The target is the ferredoxin subunit of a bifunctional 3-phenylpropionate/cinnamic acid dioxygenase from Chloroflexota, and the binder is a nanobody.

Target sequence: MYQKIGHLNDFKNNQIVTYFYDDREILTVKIQDEIFAVDNICSHAEEQLCEGAVIENEIECPRHGARFNLKTGEATEGPALLPIDTFNIKMSDNGDILIES

Starting nanobody: QVQLQESGGGLVQAGGSLRLSCAGSGRTFDGFAMAWFRQAPGKEREFVSSIRMSNGINIYRDSVKGRFTIARDNAANAVYLQMNSLKPEDTAVYYCAAHDFDDEYDYWGQGTQVTVSS

Here is the predicted structure of the unmutated complex.
């Protein structure tokens, strides 16, 4: 089952948008025609990842530079040991952004 | 001073189940994330599952989703891994790990062997 959390227009001025769904703070990142959704909280430092930088297909935490793959949630570089959670996202024809519950 | 001790490993036939336990000591683990990793001979250590001790949010490696269940017991400073529908490829030494968000440090147990025979 999919629920609407936002719209493509939310990304017109920002590559990174944060949504709140089911008590989770969700980092969404638009890269070209794809949108990825991961936990907004770094698994190493409890920092908000939305304050960090998108580098290729990864998000870098602003505190100690831990990097996470946006598709898989895996910790790839830097000090993080644990992955971050990921969410299944799709876009409807009218630009709605939907999350799988 | 922080210590992690795994238990519950052993030999089991394919399709069987095991429950791993990891007991933490030295301080309260309410602010930690606890996790299981595994390492088969000749392979790199890989993530299996984690749970945030403060709120129970958990993550699983894709290959174990639906078969393994991680659970926490904050009063006992412990985490458990219920492993069902075990396969020969699950054979590995399973390590408990804990991440302390306050000092941003990782702790490791000594590991427990899980062997799944075909």
């Amino acid at each position: 089952m999919y629920q609407k959390i936002g719209h493509l227009n939310d990304f017109k001025n920002n590559q990174i948008v944060t949504y709140f769904y089911d008590d989770r703070e969700i980092l969404t990142v638009k890269i070209q025609d794809e949108i990825f959704a991961v936990d907004n909280i770094c698994s190493h430092a409890e920092e908000q990842l939305c304050e960090g930088a998108v580098i290729e297909n990864e998000i870098e935490c602003p505190r100690h530079g831990a990097r996470f793959n946006l598709k898989t949630g895996e910790a790839t570089e830097g000090p993080a040991l644990l992955p971050i959670d990921t969410f299944n996202i799709k876009m409807s024809d009218n630009g709605d952004i939907l999350i799988e519950s | 001073q922080v210590q992690l001790q795994e238990s519950g490993g052993g030999l089991v036939q394919a399709g069987g189940s095991l429950r791993l336990s990891c007991a933490g000591s030295g301080r309260t683990f309410d602010g930690f994330a606890m996790a299981w990793f595994r390492q088969a001979p000749g392979k790199e250590r890989e993530f299996v599952s984690s749970i945030r001790m403060s709120n129970g949010i958990n993550i699983y490696r894709d290959s174990v989703k639906g078969r393994f269940t991680i659970a926490r017991d904050n009063a006992a400073n412990a985490v458990y891994l219920q492993m069902n529908s075990l396969k020969p490829e699950d054979t590995a030494v399973y390590y408990c790990a804990a991440h302390d968000f306050d000092d941003e440090y990782d702790y490791w147990g000594q590991g427990t062997q899980v062997t799944v025979s075909s």

The site consists mostly of target loops, including S43 to E46 and the largely nonpolar stretch around L81, L82 and P83, with R24 on a strand. Numbering is sequential along each chain, not an antibody scheme. All structures and binding outcomes here are computed, not measured. Every swap is in the nanobody, and each variant is compared with the reference, the best design so far.

What does I57R+I59V+E104D do? In CDR2, I57 rests on target R24 and I59 on target P83, I84 and D85. In CDR3, E104 lies against target H44 and A45 and forms a salt bridge with target R63.

Prediction: The modelled interaction gets weaker. R57 hydrogen-bonds to the target's D23 backbone but brings a like charge near R24. V59 keeps only D85, and D104 hydrogen-bonds to H44 but loses A45 and R63. Repulsion and shorter side chains may both contribute.

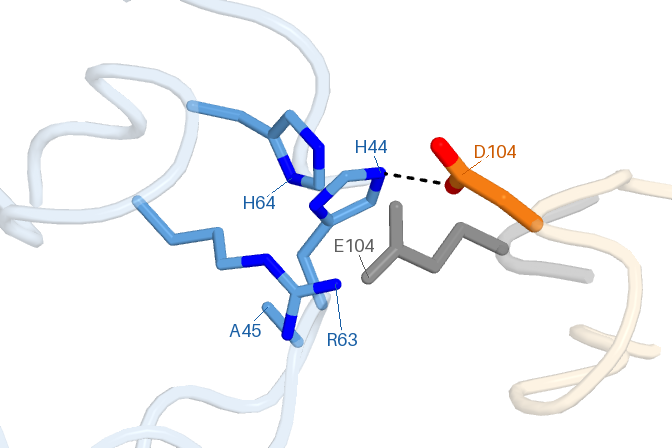
E104D beside target H44, A45, R63 and H64, with the old side chain gray, the new one orange and the target blue. The close-ups each come from a single predicted structure, whose polar contacts are dashed; the text follows the consensus of the predictions, so the two can differ.

How does I59P fare, with proline replacing the isoleucine that covers target P83 to D85?

Prediction: Predicted affinity falls sharply. P59 only grazes P83 and D85, and binder E104 loses target A45. Proline probably lacks the reach and may distort the backbone.

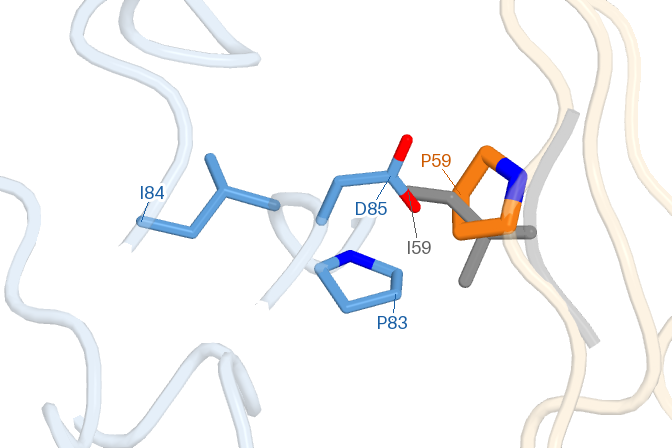
I59P beside target P83, I84 and D85.

What about A97R, at a CDR3 alanine that just brushes target L81?

Prediction: The swap is predicted to be strongly deleterious, with no reliable bound arrangement. A long, charged side chain plausibly fits poorly beside the target's leucines.

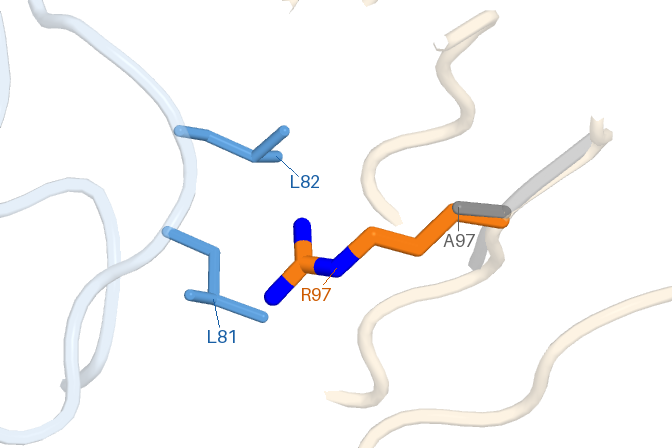
A97R near target L81 and L82.

What happens with I57F, which puts a ring where isoleucine meets target R24?

Prediction: The swap is predicted to be neutral. F57 also lies against R24, suggesting that either hydrophobic shape can serve.

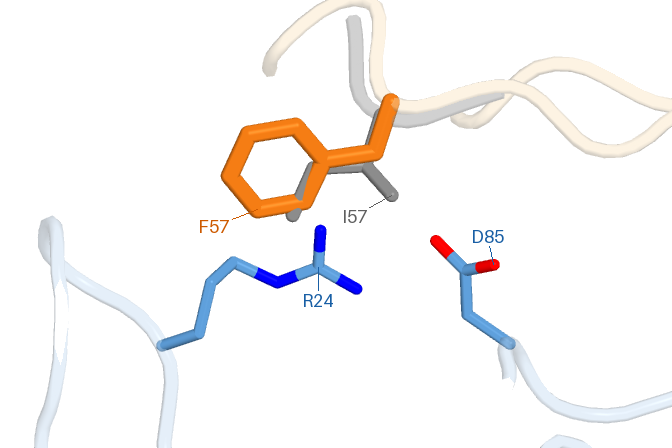
I57F with target R24 and D85.

How does D106E affect the CDR3 aspartate that sits against target L81?

Prediction: This variant is expected to be a weaker binder. E106 still meets L81, but binder F101 loses target H44, while binder H99 gains a hydrogen bond to the target's S43 backbone. The extra length may shift CDR3.

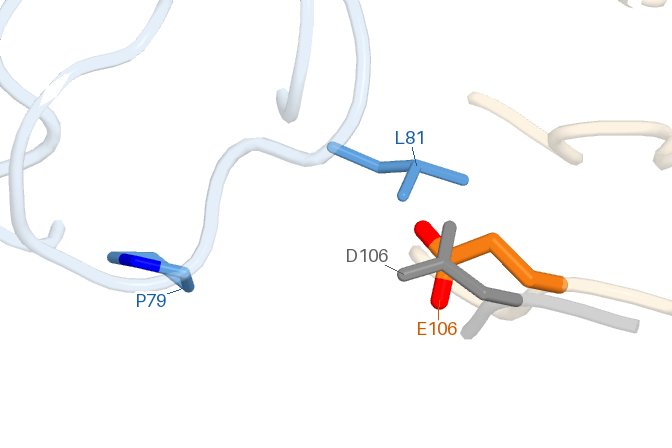
D106E near target P79 and L81.

What follows from R52E, reversing the CDR2 charge that forms a salt bridge with target E46?

Prediction: The modelled interaction gets much weaker, and no credible pose emerges. Repulsion between the two glutamates is the likely cause.

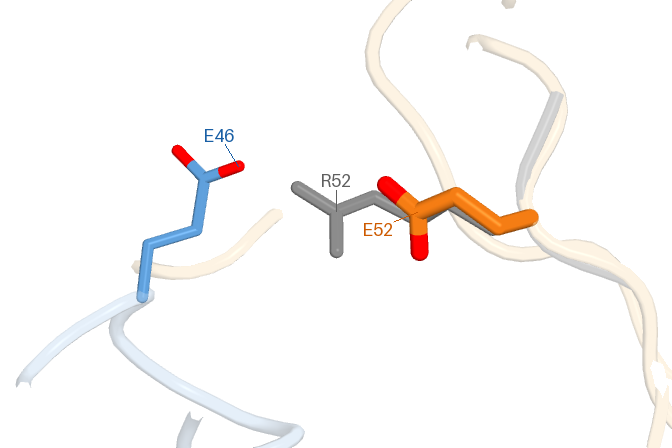
R52E overlaid on the reference pose beside target E46.

And H99M? This CDR3 histidine nestles against target H44 and hydrogen-bonds to its backbone.

Prediction: The variant underperforms badly in silico, and its placement is uncertain. Methionine's side chain cannot replace that hydrogen bond, which may anchor the loop.

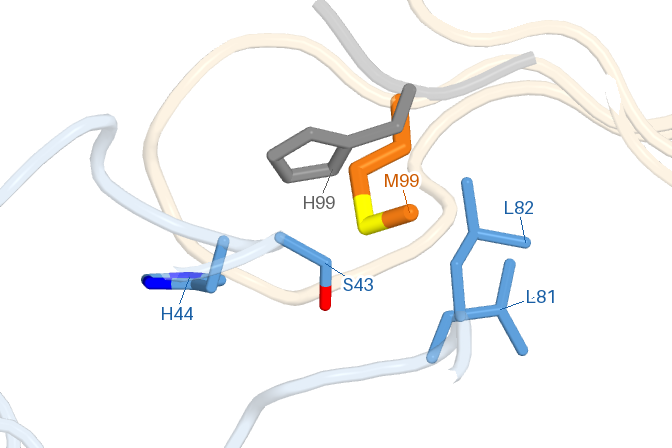
H99M overlaid on the reference pose among target S43, H44, L81 and L82.

Where does N58D+I59K+A97L lead? N58 in CDR2 skims target D85, I59 covers target P83 to D85, and A97 skims target L81.

Prediction: Predicted affinity drops steeply. K59 keeps isoleucine's contacts and adds a salt bridge to D85, but D58 has no stable partner and L97 only grazes L81 and L82. Binder I57 loses target R24, while binder E104 now packs against target R63. These contacts do not single out a cause.

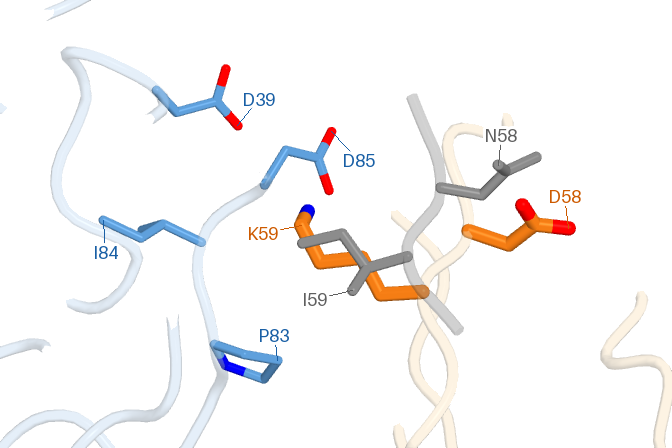
I59K and N58D with target D39, P83, I84 and D85.

What comes of A35V+S50F+F101R? A35 in CDR1 lightly touches target L82, S50 in CDR2 sits against it, and F101 in CDR3 spans target S43, H44 and E46.

Prediction: The combination is predicted to be highly deleterious and yields no dependable complex. Crowding around L82 or the loss of the F101 ring could each be responsible.

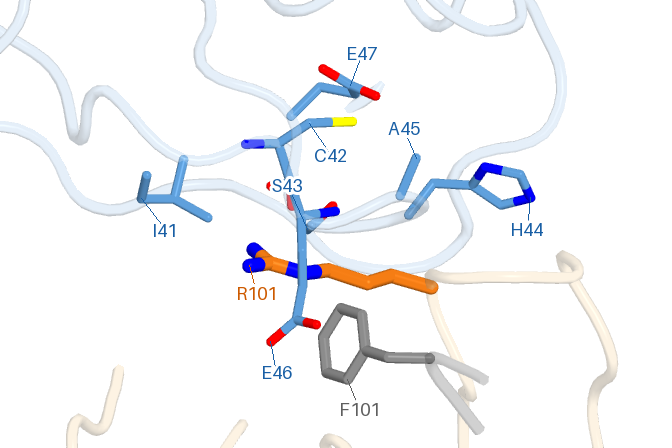
F101R overlaid on the reference pose along target I41 to E47.

How does I57W+N58S+E104L compare? I57 contacts target R24, N58 brushes target D85, and E104 meets target H44 and A45 while pairing with target R63.

Prediction: Predicted affinity rises, and this becomes the reference, with all three swaps carried forward. W57 lies against R24, S58 still brushes D85, and L104 keeps H44 and A45 without the salt bridge. Tryptophan's broad ring may suit arginine, and leucine may offer better nonpolar packing, but neither is tested alone.

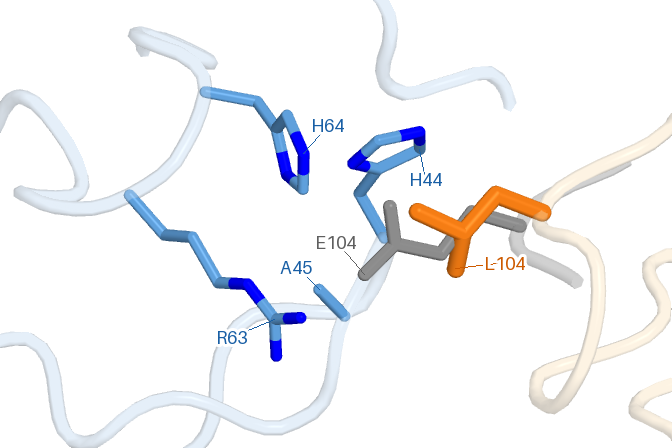
E104L with target H44, A45, R63 and H64.

What does S58F+I59Y+F101T bring? S58 is at the edge of target D85, I59 lies over target P83 to D85, and F101 lies over target S43, H44 and E46.

Prediction: The variant is expected to be a far weaker binder, with no trustworthy pose. Adjacent rings may crowd CDR2, while threonine offers less surface than phenylalanine.

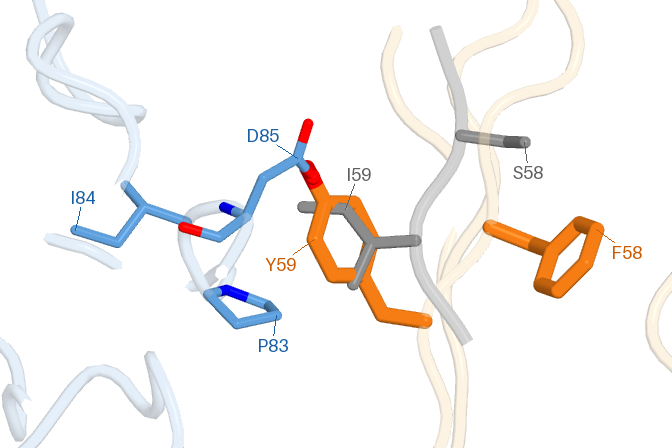
I59Y and S58F beside target P83, I84 and D85.

What about the all-hydrophobic I59L+F101L+L104I? I59 meets target P83 to D85, F101 meets target S43, H44 and E46, and L104 meets target H44 and A45.

Prediction: The modelled interaction weakens greatly. L59 and I104 keep their predecessors' partners, but L101 retains only E46, and binder S50 loses target L82. Shape seems to matter beyond hydrophobicity, perhaps most at 101, though the swaps are not separated.

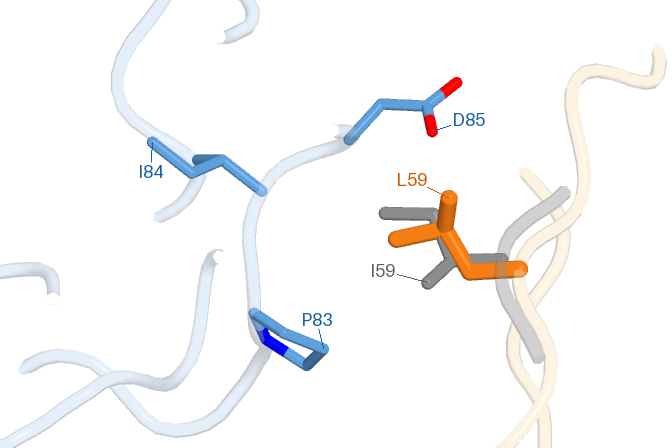
I59L against target P83, I84 and D85.

How does S50I+I59F+D106Q turn out? The original residues rest on target L82, P83 to D85, and L81, respectively.

Prediction: It underperforms by a wide margin in silico and finds no convincing docked position. All three side chains grow, possibly overfilling this patch.

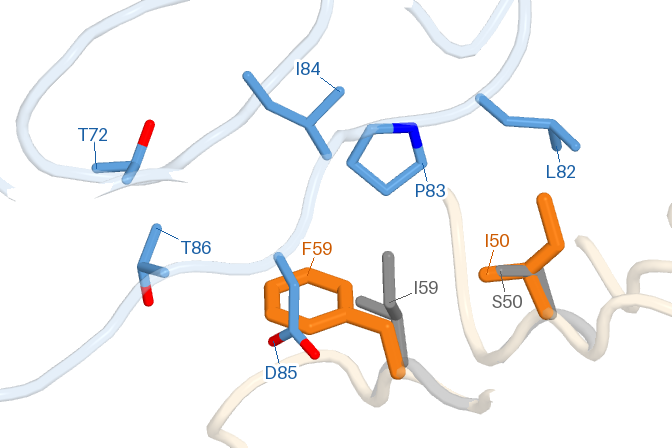
I59F and S50I overlaid on the reference pose near target T72 and L82 to T86.

What does R52S do, putting a small polar residue in place of the arginine paired with target E46?

Prediction: Predicted affinity is essentially unchanged. S52 makes no lasting target contact, while binder F101 picks up target A45. The salt bridge appears dispensable, so the earlier R52E result probably reflects repulsion more than a lost bond.

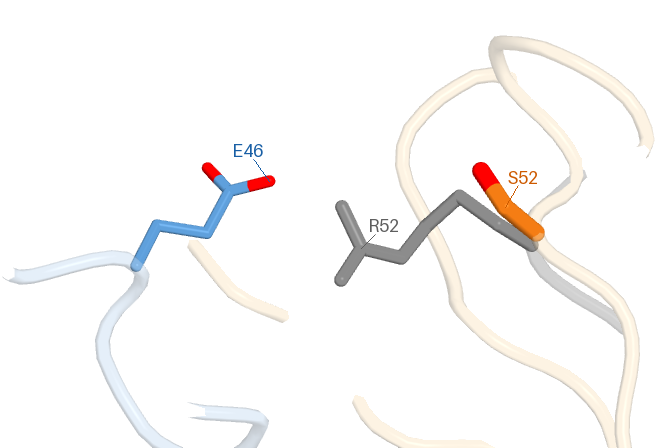
R52S near target E46.

And R52K, which offers target E46 lysine as a partner instead of arginine?

Prediction: The swap is predicted to be beneficial and joins the reference. K52 keeps the salt bridge to E46. Its slimmer tip may fit more easily, although the contacts alone do not explain the gain.

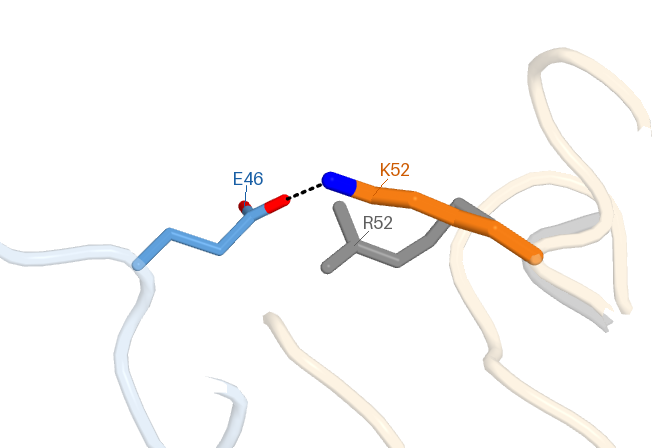
R52K with target E46.

What is the effect of A35S+S50G+K52T? A35 grazes target L82, S50 leans on it, and K52 pairs with target E46.

Prediction: Predicted affinity falls a long way, and the pose is unresolved. Since serine was tolerated at 52, losing the charge is probably not the whole story. Changes around L82 or threonine's branching may matter.

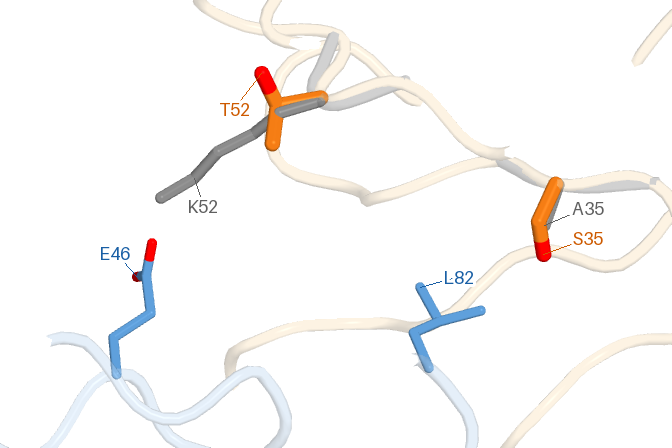
K52T and A35S overlaid on the reference pose with target E46 and L82.

What happens with F101S, removing the ring that spans target S43, H44 and E46?

Prediction: The variant is expected to be a weaker binder. S101 touches A45 and hydrogen-bonds to E46, and binder H99 gains a hydrogen bond to the target's S43 backbone. However, 101 no longer packs against S43 or H44, and binder K52 loses its salt bridge. The new bonds apparently cannot compensate.

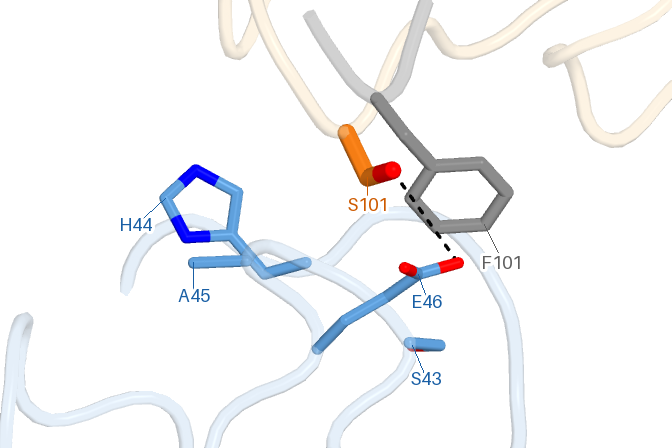
F101S beside target S43, H44, A45 and E46.

The best design overall is R52K+I57W+N58S+E104L, which outperforms the start in silico and has a confidently modelled interface.

Final nanobody: QVQLQESGGGLVQAGGSLRLSCAGSGRTFDGFAMAWFRQAPGKEREFVSSIKMSNGWSIYRDSVKGRFTIARDNAANAVYLQMNSLKPEDTAVYYCAAHDFDDLYDYWGQGTQVTVSS

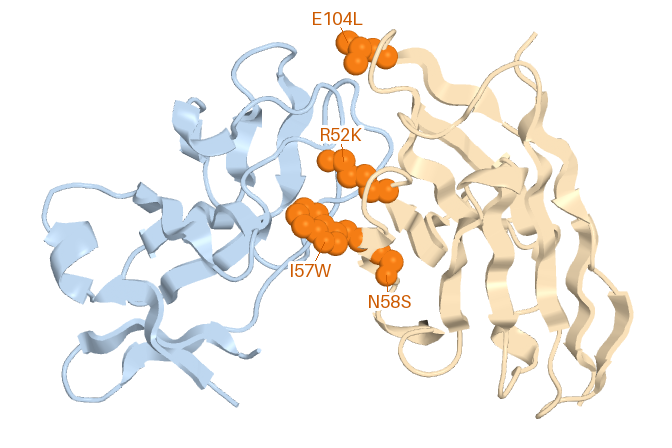
The final complex, with the target pale blue, the binder pale orange and the changed side chains as orange spheres.

For the target's S43 to E46 loop, the predictions favor a hydrogen-bonding histidine at binder position 99 and an aromatic phenylalanine at 101. Lysine is preferred at 52, opposite target E46. Tryptophan at 57 against target R24 and leucine at 104 against target H44 and A45 are supported only as a package with S58.

Along target L81 to D85, the predictions favor keeping I59, the short D106, and small residues at 35, 50 and 97, though the evidence for 35 and 50 comes only from combined swaps. Binder framework residues F37, F47 and W108 supply aromatic packing against target L81 to P83 and were never varied.

The models argue against a negative charge facing target E46, proline at 59 and added bulk near the target's leucines. An extra hydrogen bond or salt bridge does not guarantee higher predicted affinity, especially when existing packing is lost.